# Exploring a nanobody interface with Cro protein

The target, Cro protein: MSYGLEWQPQGVRNTLATNNIETVAELARFLGVGSSTVYDAFDRNWAGRATPTLIDAMCQKFGIPMSQIVVEPMTKARPKQIRARRAVTVV

The starting nanobody, numbered sequentially along its chain: QVQLVESGGGLVQSGDSLRLSCTASGRTSDIDAMGWYRQAPGKRRELVADIRKDGKANYADSVKGRFTISRDNTKDTVYLQMNSLKPEDTAVYYCNAERILLDVDYWGKGTQVTVSS

Folding the sequences together gives this model.
């Protein structure tokens, strides 16, 4: 599993429902992308990737923040940066 | 609400051909893809082939070159032409329809295909 953004399924479904979009063809037309781009992202139980280009198109066209449609890897351990806080300054 | 009815299964000999049909009824205009899965005894259900509403087909490696999926838009029907059948193709074949953006699948009851040597 690579690091990256994953779809937030309930947020995407809510966004689509609010905008009366139910099919791949409707979403592709609304976003101005090819149907294959939408199929690749959502096919097989949404196993595809939330690509930056598609996320941007959705946020722009729906007028929503990214946080409504993707999940950041909040549960994965982020490296704690121990920078100047160990702050033992040596001369 | 979508209902799927399969037909065309049966007993055939190795090397024979068989054509499966699946007709969708109900609110079929919203289906994004249709296809066929199969399950042999003691095995997981696996994708055999599907066809997207835009016409692009996808096949399992084990059936490429032998099986062809097609659709008849006027009848809301998909077909699986199965050529050069082998005993390992023996399984229950299930029709599937998917509304991808709603994450909803519909399944048929399945049709038995048995290939004797």
């Amino acid at each position: 599993m690579s690091y990256g953004l994953e779809w937030q399924p309930q947020g995407v479904r809510n966004t689509l429902a609010t905008n009366n979009i139910e099919t791949v063809a409707e979403l592709a037309r609304f976003l101005g992308v090819g149907s294959s781009t939408v199929y690749d992202a959502f096919d097989r139980n949404w196993a595809g990737r939330a690509t930056p280009t598609l996320i941007d198109a959705m946020c722009q066209k729906f007028g929503i923040p990214m946080s409504q449609i993707v999940v950041e890897p909040m549960t994965k351990a982020r490296p704690k940066q121990i920078r100047a806080r160990r702050a033992v300054t040596v001369v | 609400q979508v209902q799927l009815v399969e037909s065309g299964g049966g007993l055939v000999q190795s090397g024979d051909s068989l054509r499966l049909s699946c007709t969708a009824s109900g609110r079929t205009s919203d289906i994004d893809a249709m296809g066929w899965y199969r399950q042999a005894p003691g095995k997981r259900r696996e994708l055999v082939a599907d066809i997207r509403k835009d016409g692009k087909a996808n096949y399992a490696d084990s059936v490429k070159g032998r099986f062809t999926i097609s659709r008849d838009n006027t009848k809301d029907t998909v077909y699986l032409q199965m050529n050069s059948l082998k005993p390992e193709d023996t399984a229950v074949y299930y029709c599937n329809a998917e509304r991808i953006l709603l994450d909803v699948d519909y399944w048929g009851k399945g049709t038995q295909v048995t290939v004797s040597s």

None of these binders was made or tested; all structures and binding effects are predictions.

## Design 1

What happens when the binder takes Glu98Leu and Leu101Pro in CDR3?

Result: The pair is predicted to diminish binding, so the starting nanobody remains the reference, the best design so far. Leu98 escapes the like charge of target Asp43 and rests against target Arg44. However, Leu101 touches target Leu16, Glu22, Thr23, Val24, Leu27 and Phe42, whereas proline reaches only Leu16 and Thr23, and the binder shifts. The lost hydrophobic packing may outweigh any electrostatic relief.

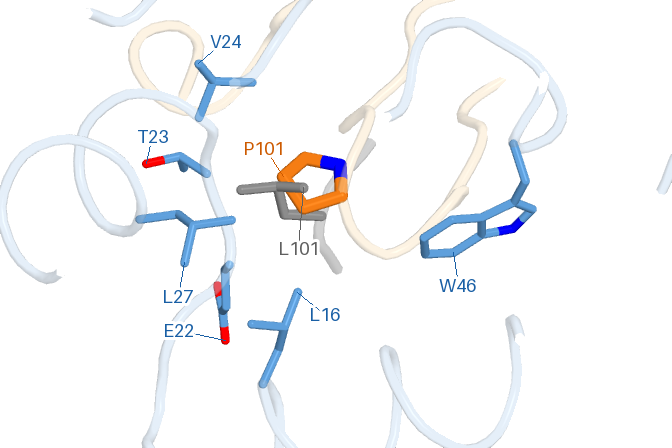
Leu101Pro, with the old side chain gray, the new one orange, and target residues including Leu16, Thr23 and Val24 blue. Dashes in these pictures mark polar contacts in a single prediction; only those that persist from model to model count as bonds in the text.

## Design 2

How does the binder fare with Asp50Tyr in CDR2 and Leu101Tyr in CDR3?

Result: It is predicted to bind far worse. Asp50 forms a salt bridge with target Arg44 that neutral tyrosine cannot reproduce, and the patch around binder Leu101 may be too tight for an aromatic ring. The variant has no reliable modelled placement, so both explanations are tentative.

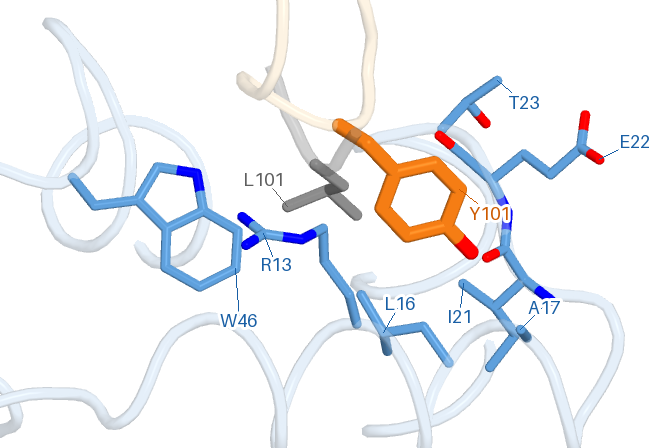
Leu101Tyr overlaid on the reference pose, near target Leu16, Ile21 and Thr23.

## Design 3

What does Leu102Arg in CDR3 do?

Result: It is predicted to be tolerated, with binding about level, and is not kept. Leu102 only grazes target Arg13 and Glu22, while arginine lies against Glu22 and forms a salt bridge. At the interface's edge, the cost of shedding water and ordering a flexible side chain may cancel that attraction.

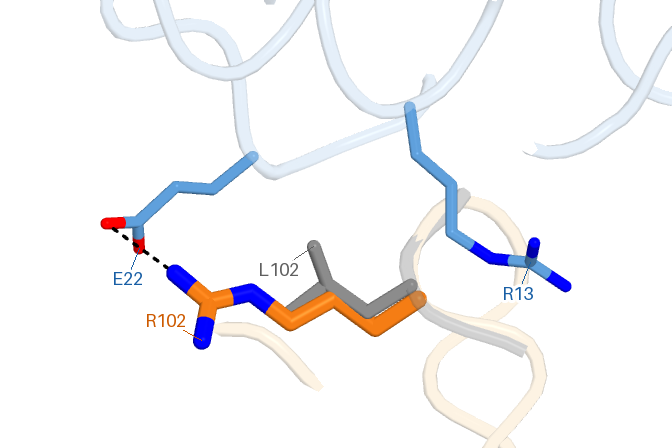
Leu102Arg with target Arg13 and Glu22.

## Design 4

What follows from Asp30Leu in CDR1?

Result: The change is predicted to boost binding, and this design becomes the reference. Asp30 touches target Thr23 but sits near the negative charge of target Glu22. Leucine packs against Glu22 instead, while binder Leu101 loses contact with that glutamate. Replacing repulsion with packing probably explains the gain.

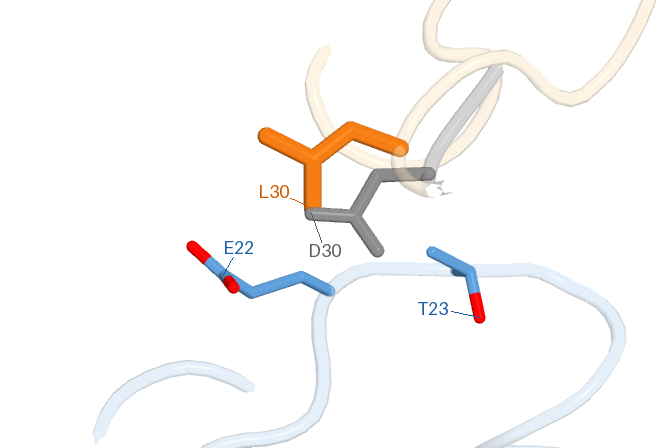
Asp30Leu beside target Glu22 and Thr23.

## Design 5

How does Arg52Ser in CDR2 affect binding?

Result: Predicted affinity is lower. In the reference, Arg52 lies against target Tyr39 and forms a salt bridge with target Asp40. Short, neutral serine keeps only the Tyr39 contact. Binder Lys53 and Asp54 also lose their contacts with Tyr39, and binder Arg99 its bridge to target Glu22. New contacts with target Arg44 apparently do not compensate.

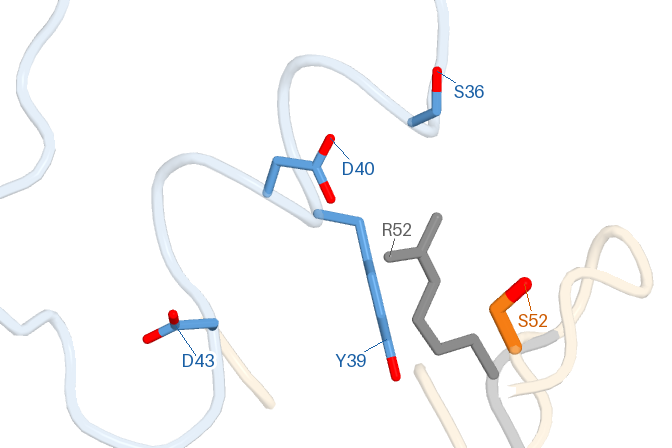
Arg52Ser with target Ser36, Tyr39, Asp40 and Asp43.

## Design 6

What comes of combining Arg99Lys and Ile100Phe in CDR3?

Result: The combination is predicted to be severely damaging. Arg99 pairs with target Glu22, while Ile100 nestles among target Val24, Tyr39, Phe42 and Asp43. Lysine preserves the charge, so crowding by phenylalanine is a plausible cause, but the changes are not separated and the new complex is too uncertain to interpret.

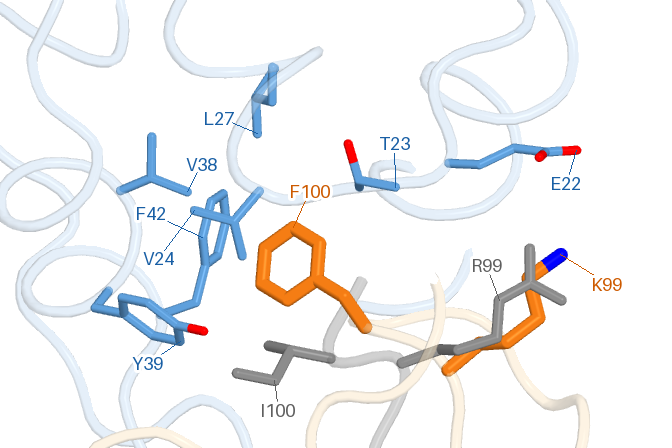
Arg99Lys and Ile100Phe with target Glu22, Val24, Tyr39 and Phe42.

## Design 7

What is the effect of Asp103Ala in CDR3?

Result: Predicted affinity is about the same, and the reference stands. Both aspartate and alanine merely brush target Arg13 and Asn45, which suggests that this side chain contributes little in the current pose.

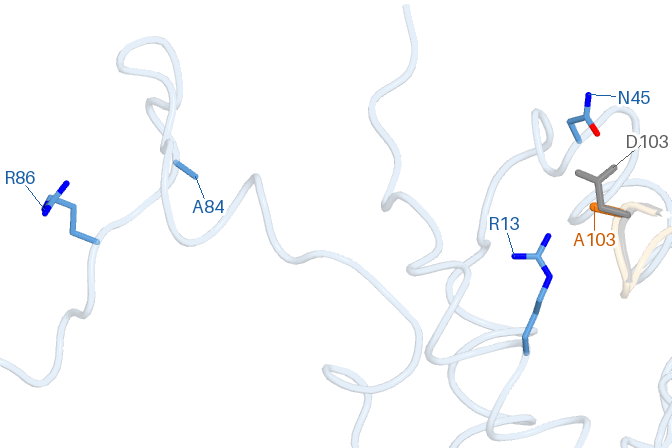
Asp103Ala near target Arg13 and Asn45.

## Design 8

How do Asn58Gln in CDR2 and Leu101Tyr in CDR3 perform together?

Result: They are predicted to diminish binding sharply, and no dependable pose emerges. Asn58 scarcely reaches target Arg44, whereas Leu101 sits against target Leu16, Thr23, Val24, Leu27 and Phe42. With design 2, this suggests that tyrosine's bulk and hydroxyl suit that largely nonpolar patch poorly, although Leu101Tyr never appears alone.

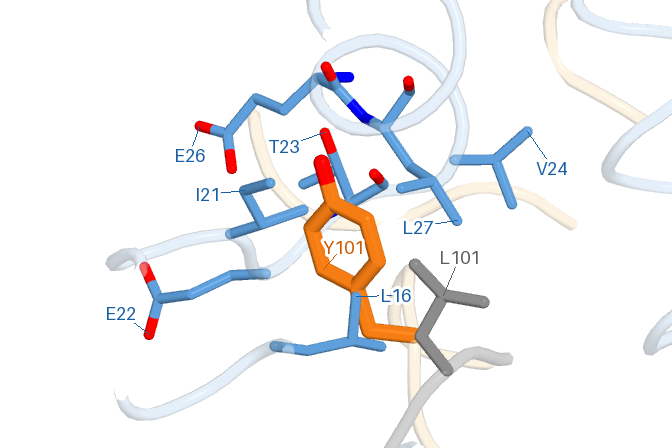
Leu101Tyr overlaid on the reference pose, among target Leu16, Val24 and Leu27.

## Design 9

What happens with Ala33His in CDR1 and Lys53Gln in CDR2?

Result: The pair is predicted to be advantageous, and both changes enter the reference. Ala33 has no consistent target contact, but the longer, polar histidine hydrogen-bonds to target Asp43. Position 53 keeps its backbone hydrogen bond to target Tyr39. As the binder moves, its Arg52 bonds to target Ser36 and its Asp54 leaves Tyr39. The histidine bond may help, but neither change is isolated.

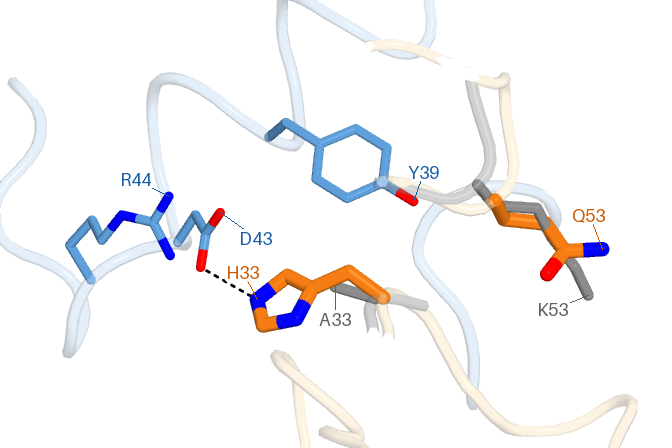
Ala33His and Lys53Gln with target Tyr39, Asp43 and Arg44.

## Design 10

How does the binder respond to Ile100Val in CDR3?

Result: It is predicted to bind worse. Valine, one carbon smaller, retains the packing with target Val24, Tyr39, Phe42 and Asp43 and the backbone hydrogen bond to target Trp46, so local contacts do not explain the decline. It may reflect backbone hydrogen bonds lost elsewhere, from binder Gln53 to target Tyr39 and from binder Leu101 to target Arg13.

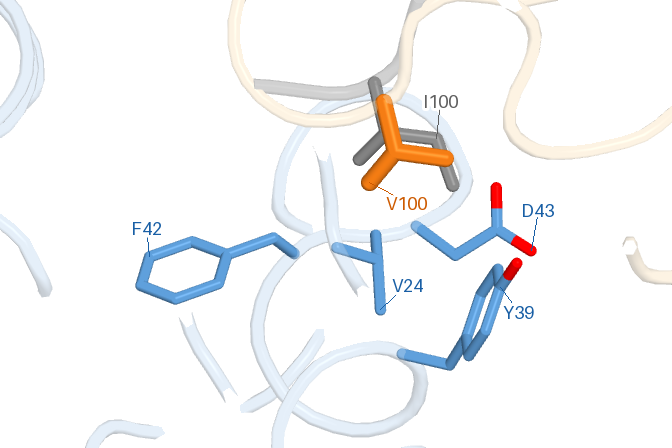
Ile100Val among target Val24, Tyr39, Phe42 and Asp43.

## Design 11

What does Asp32Ile in CDR1 do?

Result: Predicted affinity is much lower. Asp32 touches target Val24 and hydrogen-bonds to its backbone, while its own backbone bonds to target Tyr39. Isoleucine's side chain cannot accept a hydrogen bond and may leave the target's backbone without a partner, though the variant cannot be placed with confidence.

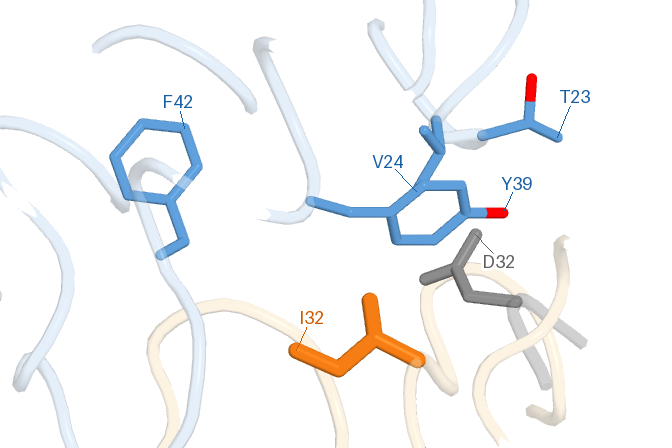
Asp32Ile with target Thr23, Val24, Tyr39 and Phe42.

## Design 12

What follows from Ser29Tyr in CDR1?

Result: The change is predicted to be tolerated without real gain, and serine stays. Either residue makes only glancing contact with target Thr23, so the added ring apparently finds nothing to grip.

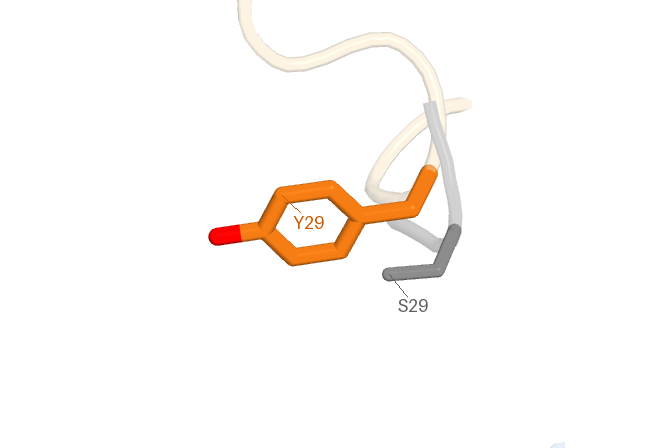
Ser29Tyr, with no target residue close enough to be drawn.

## Design 13

How do Arg99Asn and Asp103Gln in CDR3 affect binding?

Result: Together they are predicted to boost binding, and both are carried forward. Position 99 trades a salt bridge with target Glu22 for a hydrogen bond to its backbone. Asp103, which by now forms a salt bridge with target Arg13, gives way to a glutamine that hydrogen-bonds to Arg13 and leans on target Trp46.

Binder Arg27 takes over the bridge to Glu22. Binder Leu101 regains contact with Glu22 but loses target Val24 and its backbone bond to Arg13. Neutral amides may suit these sites because they keep polar contacts while costing less to bury than charges.

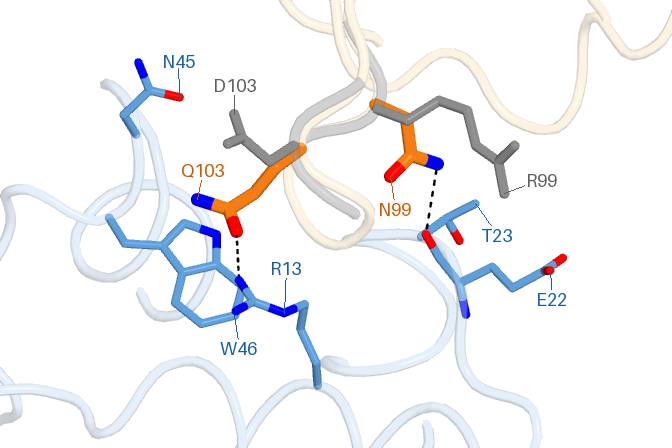
Arg99Asn and Asp103Gln with target Arg13, Glu22 and Trp46.

## Design 14

What comes of pairing Gln53Asp in CDR2 with Ile100Val in CDR3?

Result: This design is predicted to bind better and becomes the reference. Gln53 now hardly meets target Tyr39, whereas aspartate hydrogen-bonds to it. Val100 keeps isoleucine's contacts except for target Asp43, and in the adjusted pose binder Asp32 also packs against Tyr39. Because Ile100Val alone is predicted to be damaging in design 10, Asp53 may supply the gain, or valine may fit better in these altered surroundings.

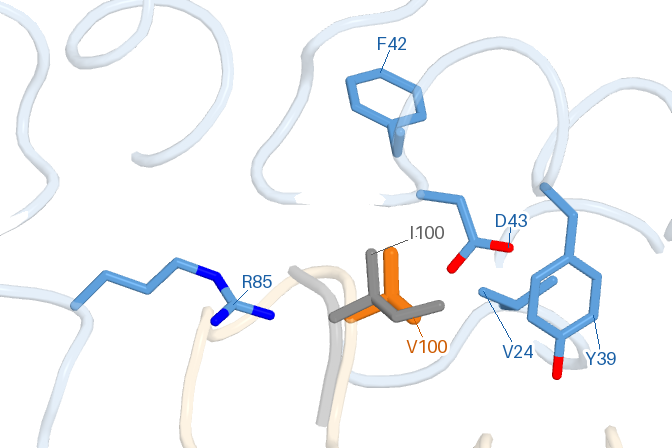
Ile100Val with target Val24, Tyr39, Phe42, Asp43 and Arg85.

## Design 15

How does the binder fare with Asp32Thr in CDR1 and Arg52Thr in CDR2?

Result: It is predicted to bind far worse. Thr32 still touches target Tyr39 but loses aspartate's packing with target Thr23 and Val24 and the hydrogen bonds to Val24 and Tyr39. Arg52 reaches target Ser36 and Tyr39, while the shorter threonine makes no lasting contact. The binder shifts, and its Asp54 loses a hydrogen bond to target Ser35. Given designs 5 and 11, both changes probably contribute.

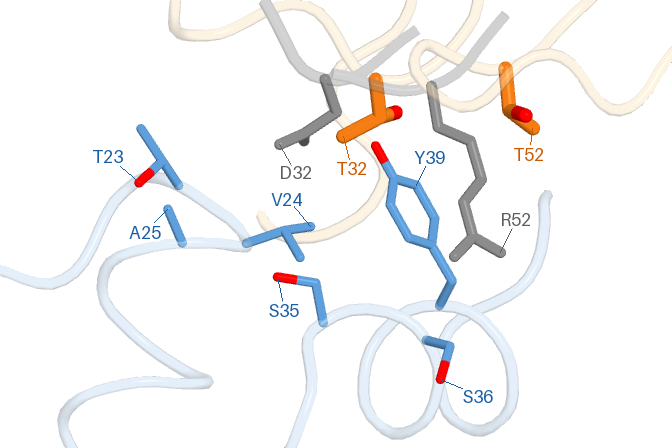
Asp32Thr and Arg52Thr with target Val24, Ser35, Ser36 and Tyr39.

## Design 16

What happens with Asp53Asn in CDR2 and Leu101Ile in CDR3?

Result: Predicted affinity is lower, and neither change is kept. Asn53 bonds to target Tyr39 through its backbone, where aspartate uses its side chain. In a shifted pose, Ile101 touches target Glu22, Thr23 and Val24 but misses leucine's partners Leu16, Leu27 and Phe42. Isoleucine branches nearer the backbone, which may limit its reach, and the lost aspartate bond may also matter.

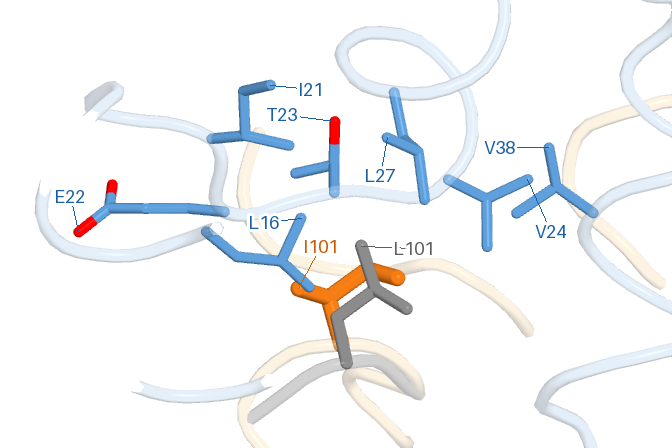
Leu101Ile with target Leu16, Glu22, Thr23, Val24 and Leu27.

## Which design is best overall?

Design 14 is the best, and is predicted to bind far better than the starting nanobody. It carries Asp30Leu, Ala33His, Lys53Asp, Arg99Asn, Ile100Val and Asp103Gln.

Its sequence: QVQLVESGGGLVQSGDSLRLSCTASGRTSLIDHMGWYRQAPGKRRELVADIRDDGKANYADSVKGRFTISRDNTKDTVYLQMNSLKPEDTAVYYCNAENVLLQVDYWGKGTQVTVSS

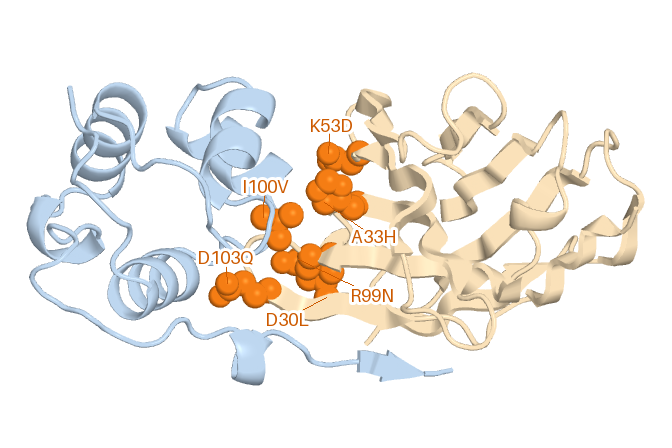
The final complex, with the target pale blue, the binder pale orange and side chains that differ from the start as orange spheres.

## What does this target want from a binder?

The predictions favor aliphatic side chains at binder positions 100 and 101. Leucine at 101 reaches target Leu16, Leu27 and Phe42, while isoleucine or valine at 100, depending on context, meets target Val24, Tyr39 and Phe42.

Around this core they favor well-placed polar groups: binder Asp32 for the backbone of target Val24, arginine at 52 for target Ser36 and Tyr39, and aspartate at 53 for Tyr39. Histidine at binder position 33 and amides at 99 and 103 extend the network, although these, like Asp53, are supported only by paired changes. Near target Glu22, leucine is preferred to aspartate at binder position 30.

The predictions argue against replacing binder Asp32 or shortening Arg52 and, on evidence from pairs, against phenylalanine at 100 and proline, isoleucine or tyrosine at 101. The changes tried at peripheral positions 29 and 102 offer little predicted benefit, even when one adds a salt bridge.